# Mutations in a nanobody designed against a Lambovirus zinc finger protein

The target is a DNA-binding phage zinc finger domain-containing protein from Lambovirus.

Target sequence, possibly a single domain: MQQDVINVTCPRCKARPGEQCGGRAKLDMAGNRIHAARASRYCEAFNLAVDAWGHLKISAENVSLGQTDPKRIAYHREQFSKKMDKVRALI

Starting nanobody, numbered sequentially along the chain: EVQLVESGGGLVQAGGSLGLSCSASGLFLFVLASGWYRQAPGKQREFVARISIGGDTKYADTVKGRFTISRDNAKNTVYLQMNSLKPEDTAVYYCSSTNFNGYTYWGQGTLVTVSS

Modelled complex:
């Protein structure tokens, strides 16, 4: 999880993906200079992605068990799509 | 471009062990799931194991208790440890990864041969 923080834009210093933060940023475990705000944004995006996957997994599991209620499947797929849109906006 | 490369295949005696690796190259943020499939000659590709972004794992019944999937996010690498191998495990093993758009990428495969 923490190894990928450098791959999101920093909301504080606007460092681009792959660029280290400037100023008084702290070193992470990989030796990259990372502002706390950047790490927080990454964690928010990661948690949304985990939650989104949970919905996609539930949708697939329902189909596998022969539960084919279209409204339940559509709900979980909609939640997956909405949360992944938020992930894409954060990163 | 995202590329998946399997390694670790080879010849092993029945009852032996073998570890497979799947390395991903390219910028690869938020892999939702990674897994292993296999295809024996003349048969359809079948599911072997999957590991999800949250750490949950799933295995085919035929490999449960013998195979273990794991992931090293720092190296963008997924592993399949195969123990207690049987001749029926002989197949080309493919790794897969599903990105955050729901699109699934496949590697080229690595051959595992288990001899009696």
């Amino acid at each position: 999880m923490q190894q990928d923080v450098i791959n999101v834009t920093c909301p504080r210093c606007k460092a681009r993906p792959g660029e280290q933060c400037g100023g008084r940023a702290k070193l992470d475990m990989a030796g990259n200079r990372i502002h706390a705000a950047r790490a927080s944004r990454y964690c928010e995006a990661f948690n949304l992605a985990v939650d989104a996957w949970g919905h996609l997994k539930i949708s697939a599991e329902n189909v596998s068990l022969g539960q084919t209620d279209p409204k339940r499947i559509a709900y979980h797929r909609e939640q997956f799509s909405k949360k992944m849109d938020k992930v894409r906006a954060l990163i | 471009e995202v590329q998946l490369v399997e390694s670790g295949g080879g010849l092993v005696q029945a009852g032996g062990s073998l570890g497979l690796s799947c390395s991903a190259s390219g910028l690869f943020l938020f892999v939702l799931a990674s897994g292993w499939y296999r295809q024996a000659p003349g048969k359809q590709r079948e599911f072997v194991a999957r590991i999800s972004i949250g750490g949950d794992t799933k295995y085919a019944d035929t490999v449960k208790g013998r195979f273990t999937i794991s992931r090293d996010n720092a190296k963008n690498t997924v592993y399949l440890q195969m123990n207690s191998l049987k001749p029926e495990d002989t197949a080309v093993y493919y790794c897969s990864s599903t990105n955050f758009n729901g699109y699934t990428y496949w590697g080229q495969g690595t051959l595992v041969t288990v001899s009696s």

All structures and outcomes here are computational predictions of the interface, and none has been checked by experiment.

1. The first mutant, F28Y+F100V, changes phenylalanines in the nanobody's CDR1 and CDR3. Neither has contacts that can be assigned, because the starting design has no reliable placement on the target. The pair is predicted to be helpful, and the mutant becomes the baseline, the best design so far, on which further mutations are made. Tyr28 grazes the target's Asn7, while Val100 packs against its Met84, Val87 and Ile91 and makes a backbone hydrogen bond to its Arg88. A compact aliphatic side chain may suit this hydrophobic patch, although the two mutations cannot be credited separately.

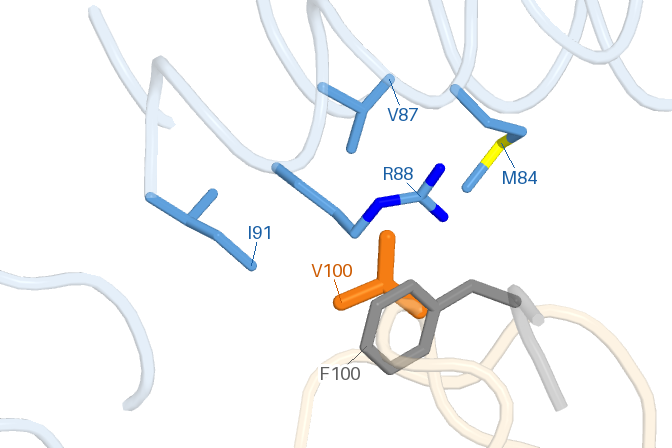
F100V near target Met84, Val87, Arg88 and Ile91, with the old side chain gray, the new one orange and target residues blue. Here and below, any dashes link polar atoms that lie close in one sampled model; the text goes by what most predictions agree on, which may be fewer bonds.

2. L27V+Y28W alters neighbouring CDR1 residues: Leu27, which rests on Pro17 in a target loop, and Tyr28, which only brushes the target's Asn7. This mutant is expected to be a much weaker binder and is set aside. The model no longer places it with confidence. Valine may be too short to reach the proline, or tryptophan too bulky for its surroundings.

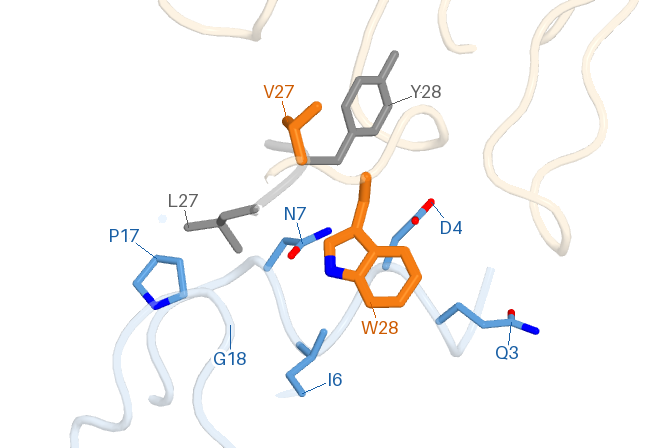
L27V+Y28W, laid onto the baseline pose, with target Asp4, Asn7, Pro17 and Gly18.

3. In F30N+R50I, the CDR1 residue replaced is Phe30, which packs against the target's Tyr42, Ala45, Phe46, Ala49, Val87 and Ile91. Arg50, in CDR2, makes only glancing contact with target Trp53. The combination is predicted to destabilize the complex severely and is not kept. No dependable binding geometry remains. Exchanging a well-enclosed aromatic ring for a small polar amide is the likelier cause, though R50I may contribute.

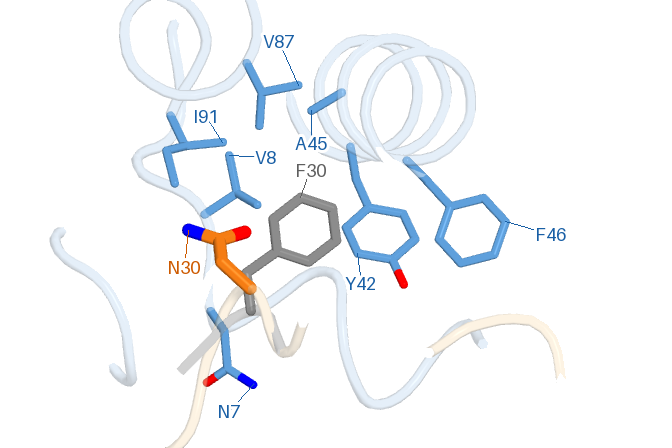
F30N, laid onto the baseline pose, among target Tyr42, Ala45, Phe46, Val87 and Ile91.

4. N101Y acts alone on a CDR3 asparagine that lightly touches the target's Arg88. It is predicted to be very harmful, so Asn101 stays. The mutant has no well-defined position on the target, a loss that so faint a contact does not explain. The larger ring might crowd the interface or disturb the loop that presents the nanobody's Val100.

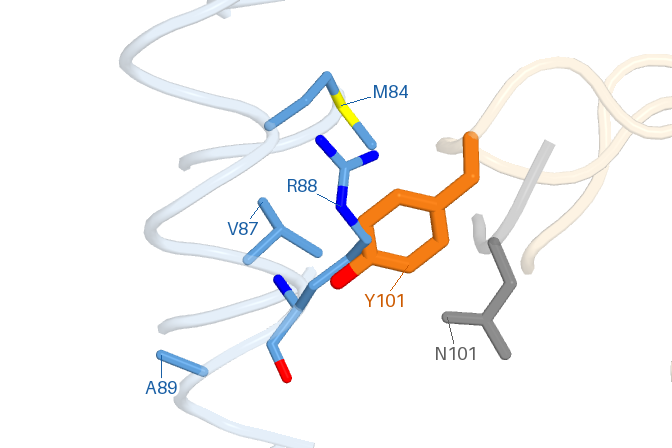
N101Y, laid onto the baseline pose, near target Met84, Val87, Arg88 and Ala89.

5. I53R+D56N changes two CDR2 residues. Ile53 lies against a helical surface formed by the target's Phe46, Ala49, Val50 and Trp53, and Asp56 forms a salt bridge with target Lys57. A far weaker binder is expected, and the baseline stands. The docking becomes uncertain, for which either mutation offers a plausible reason: arginine brings charge to a nonpolar surface, and asparagine removes the charge that pairs with the lysine.

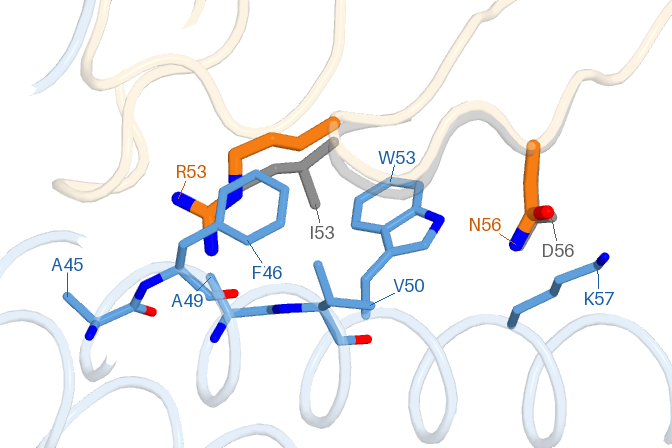
I53R+D56N, laid onto the baseline pose, with target Phe46, Ala49, Val50, Trp53 and Lys57.

6. V31F enlarges a CDR1 residue that has no persistent contact with the target. On this baseline the mutation is predicted to destabilize the complex greatly, and it is not adopted. The model cannot settle on a placement. Since valine has no contacts to lose, the effect may be indirect, perhaps through the shape of the loop carrying the nanobody's Phe30.

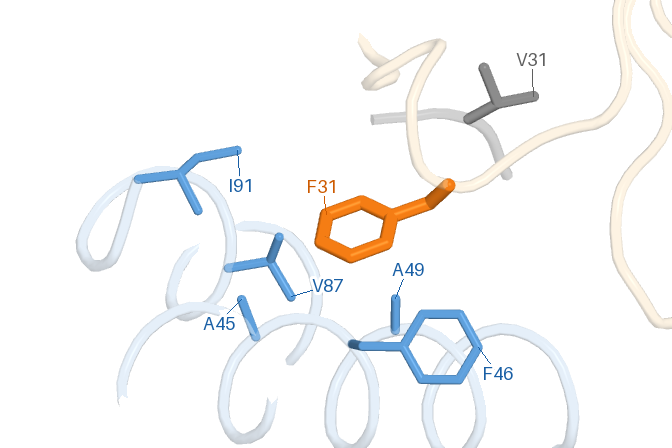
V31F with target Ala45, Phe46, Ala49, Val87 and Ile91.

7. F30N+S52T again replaces Phe30 in its hydrophobic pocket, this time together with Ser52 of CDR2, which packs on and hydrogen-bonds to the target's Trp53. The pair is predicted to be highly harmful and is discarded. Once more, no trustworthy pose emerges. Two mutants sharing F30N now fare alike, which points toward a need for the ring, although neither tests that mutation alone.

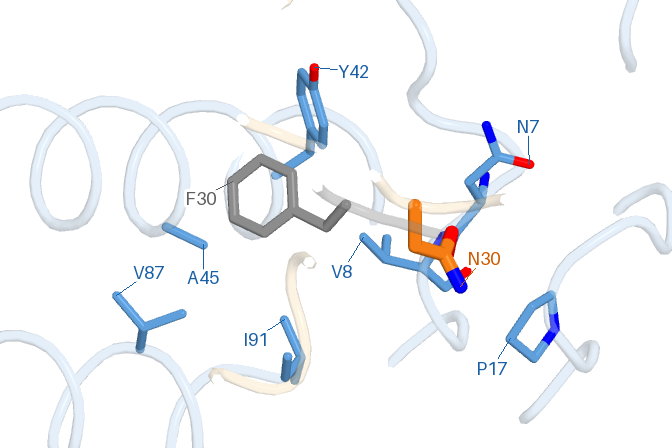
F30N with target Asn7, Val8, Tyr42, Ala45, Val87 and Ile91.

8. I53T changes only the CDR2 isoleucine that covers the target's Phe46, Ala49, Val50 and Trp53. The mutant is expected to be a much weaker binder, and Ile53 is retained. Its placement on the target is unresolved. Threonine keeps the branching of isoleucine but is shorter and carries a hydroxyl, so this site probably depends on close nonpolar packing.

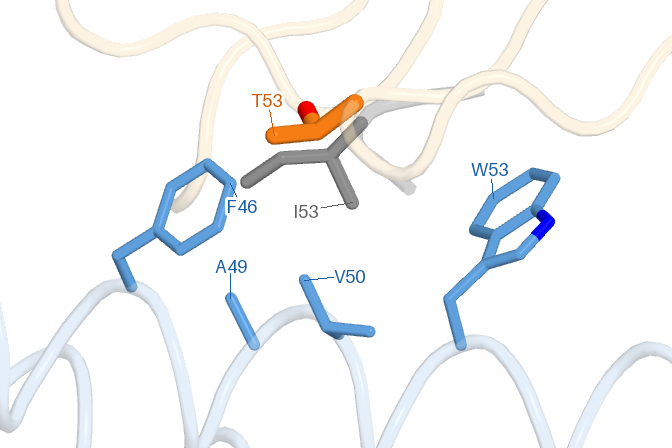
I53T, laid onto the baseline pose, against target Phe46, Ala49, Val50 and Trp53.

9. L32I+V100F swaps CDR1 Leu32, which packs on the target's Met84, for its isomer. It also restores the original phenylalanine in place of Val100, which contacts target Met84, Val87, Arg88 and Ile91. Together they are predicted to destabilize the complex strongly, and neither is carried forward. Like the starting design, which also has Phe100, the mutant lacks a reliable pose. The ring may be too large here, but the altered branching at position 32 could equally be responsible.

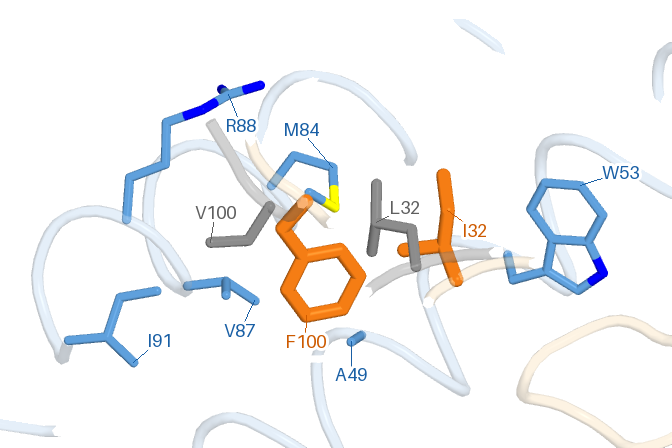
L32I+V100F with target Trp53, Met84, Val87, Arg88 and Ile91.

10. L29F+G54D replaces CDR1 Leu29, which has no lasting target contact, and CDR2 Gly54, which just reaches the target's Val50. This mutant is expected to be a stronger binder and becomes the baseline. Asp54 forms a salt bridge with target Lys57 and Phe29 brushes target Asn7, while the nanobody's Val100 loses its packing on target Ile91. A further carboxylate beside the lysine is the most evident explanation, though the share due to each mutation is unknown.

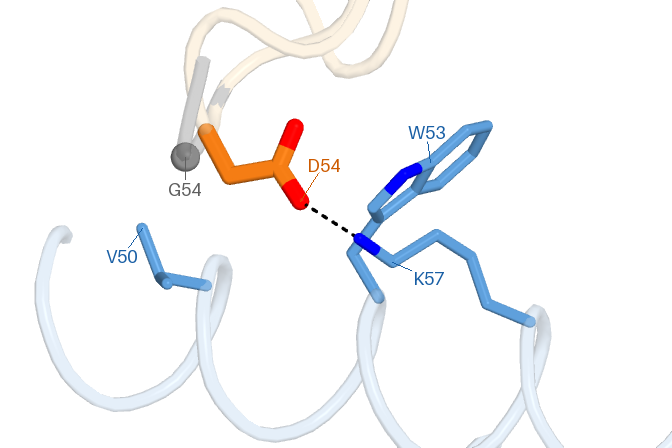
G54D beside target Val50, Trp53 and Lys57.

11. L32P+D54S removes Leu32, which now packs on both Trp53 and Met84 of the target, and Asp54, the new partner of target Lys57. The prediction is that this is very harmful, leaving the baseline unchanged. No consistent complex is modelled. Proline restricts the backbone and lacks leucine's reach, while serine cannot form a salt bridge, so both may play a part.

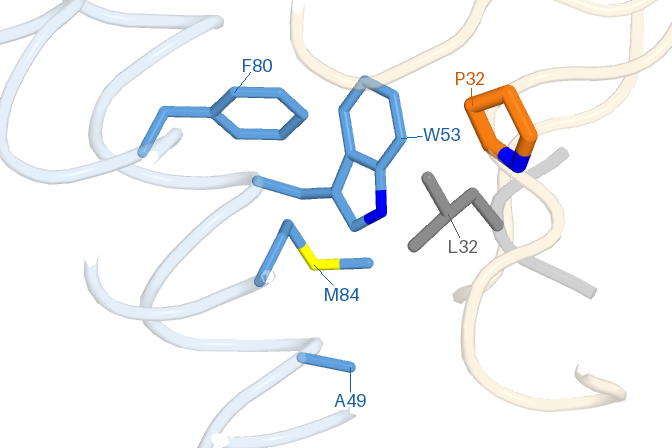
L32P with target Ala49, Trp53, Phe80 and Met84.

12. S52N substitutes the CDR2 serine that packs against the target's Trp53 and hydrogen-bonds to it. The mutation is predicted to be harmful, though not drastically so, and Ser52 remains. Asn52 still packs on the tryptophan but makes no hydrogen bond to it. The longer amide may fit this spot less well than a small hydroxyl.

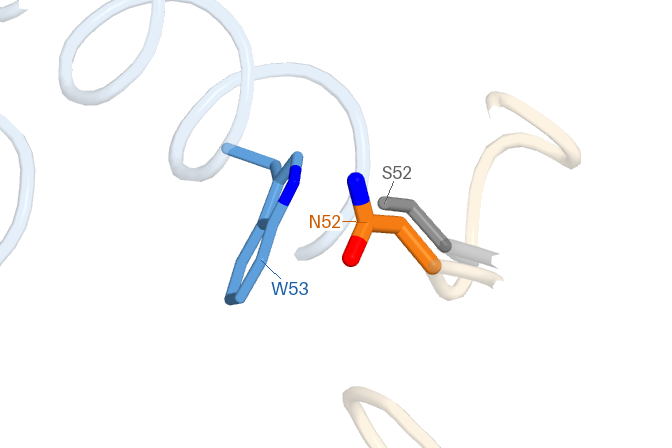
S52N next to target Trp53.

13. V31F is tried again, on a baseline that now contains Phe29 and Asp54. Val31 still has no persistent target contact. This time the mutation is predicted to stabilize the complex greatly, and the mutant becomes the baseline. Phe31 makes no steady contact either, but its neighbours gain some: Tyr28 packs on the target's Asp4 and makes a backbone hydrogen bond to its Asn7, and Phe30 makes one to its Asp4. The nanobody's Ser52 loses its hydrogen bond to target Trp53, so that bond appears dispensable. The ring may reshape CDR1 in a way that is favorable only once Phe29, Asp54 or both are present. The contrast with mutant 6 shows how much a mutation's effect can depend on its background.

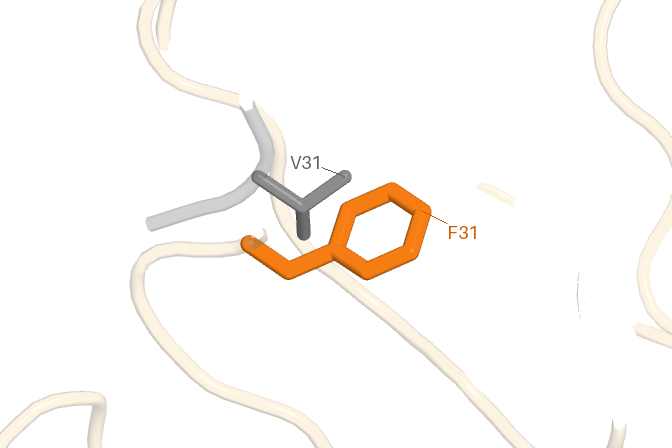
V31F, with no target residue close enough to be drawn.

14. G26E+I53F modifies Gly26 of CDR1, which grazes the target's Asn7, and Ile53, still seated on target Phe46, Ala49, Val50 and Trp53. A much weaker binder is expected, and both mutations are dropped. The pose becomes unreliable. Phenylalanine is hydrophobic but may be the wrong size or shape for this surface, and losing the glycine could also strain CDR1.

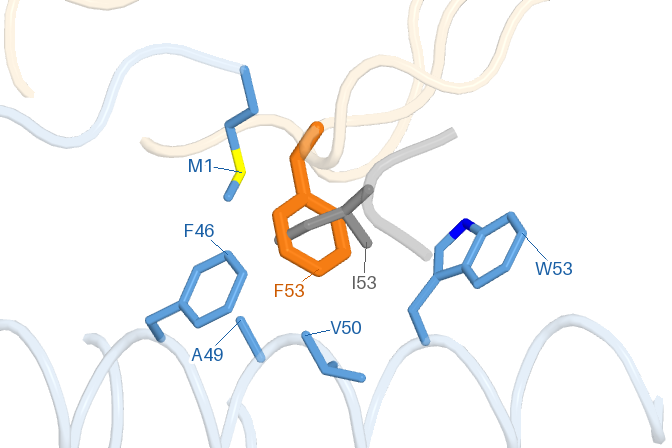
I53F with target Met1, Phe46, Ala49, Val50 and Trp53.

15. F29M+F30Y changes two adjacent CDR1 rings. Phe29 now packs on the target's Asn7, Val8 and Ile91, while Phe30 lies against its Tyr42, Ala45, Phe46, Ala49 and Val87 and keeps the backbone hydrogen bond to its Asp4. Although chemically conservative, the pair is predicted to destabilize the complex severely and is not taken up. The mutant cannot be docked with confidence. The pocket may have no room or partner for a tyrosine hydroxyl, or flexible methionine may be a poor substitute for a flat ring.

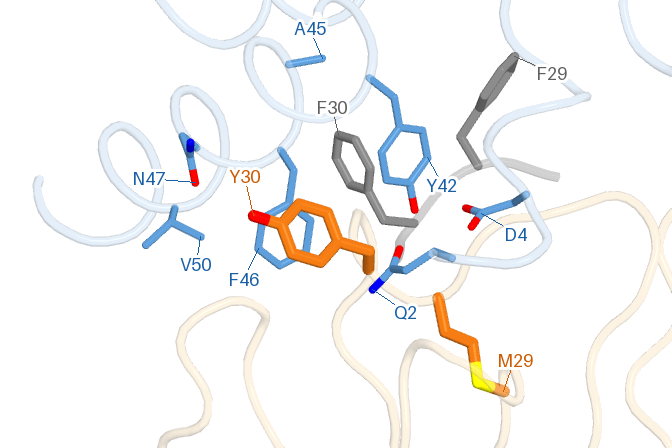
F29M+F30Y, laid onto the baseline pose, with target Asp4, Tyr42, Ala45, Phe46 and Val50.

16. L32V shortens the CDR1 leucine that contacts the target's Trp53 and Met84. It is predicted to be very harmful on its own, and Leu32 is kept. No secure placement is found. Together with the isoleucine and proline mutants, this suggests that the site needs both the length of leucine and its branching farther from the backbone.

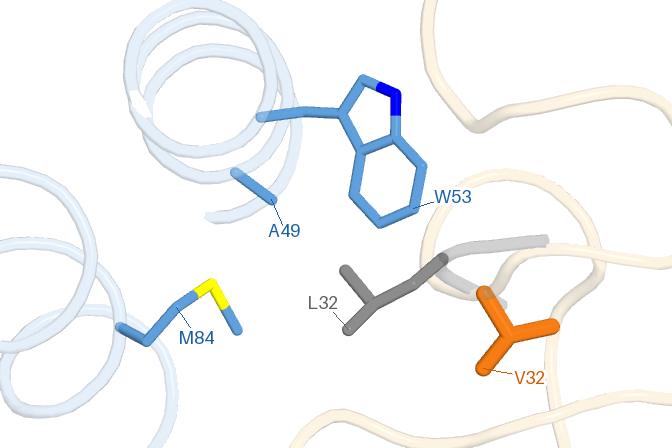
L32V, laid onto the baseline pose, near target Ala49, Trp53 and Met84.

17. L27F puts a ring in place of the CDR1 leucine resting on the target's Pro17. The mutant is expected to be a weaker binder, so the baseline holds. Phe27 packs on target Gly18 instead of Pro17. Leucine probably matches the proline surface better than the larger, more rigid ring does.

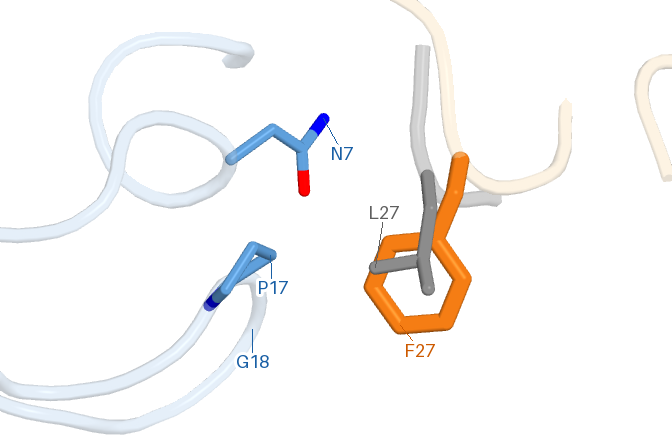
L27F near target Asn7, Pro17 and Gly18.

The best design overall is mutant 13, which carries F28Y+L29F+V31F+G54D+F100V. It has a confidently modelled interface and is expected to be a far stronger binder than the starting nanobody.

Final sequence: EVQLVESGGGLVQAGGSLGLSCSASGLYFFFLASGWYRQAPGKQREFVARISIDGDTKYADTVKGRFTISRDNAKNTVYLQMNSLKPEDTAVYYCSSTNVNGYTYWGQGTLVTVSS

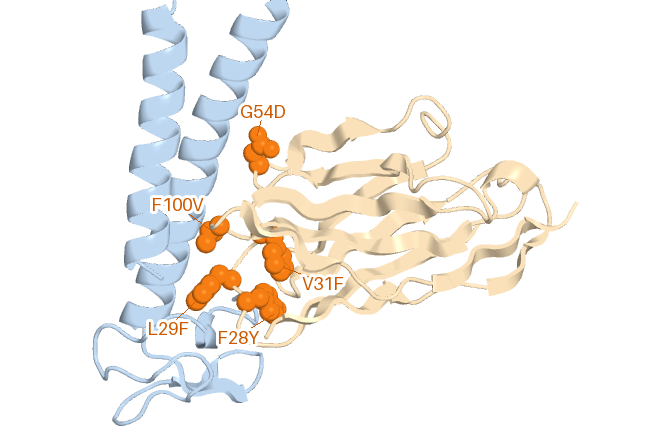
The final complex, with the target pale blue, the nanobody pale orange and the side chains that differ from the start as orange spheres.

The predictions favor a binder that covers the target's hydrophobic helical surface with closely fitting side chains. Nanobody Phe30 sits against the target's Tyr42, Ala45, Phe46, Ala49 and Val87, and Ile53 against its Phe46, Ala49, Val50 and Trp53. Leu32 spans target Trp53 and Met84, while the compact Val100 meets target Met84, Arg88 and Ile91. Among these, single mutations support Ile53 and Leu32, whereas the evidence for Phe30 and Val100 comes from double mutants.

Around this core, the predictions favor acidic residues at nanobody positions 54 and 56 facing target Lys57, a small serine at 52 beside target Trp53, and leucine at 27 on target Pro17. The nanobody's Tyr28 and Phe29 engage the target's N-terminal region, where framework Asn73 and Ala74 add backbone hydrogen bonds to target Gln2 and Gln3. Phenylalanine at nanobody position 31 is favored only in the background containing Phe29 and Asp54, and apparently acts by shaping CDR1. The changes to avoid, according to the predictions, are polar or charged residues at nanobody positions 30 and 53, shorter or differently branched ones at 32, and larger rings at 27, 101 and possibly 100.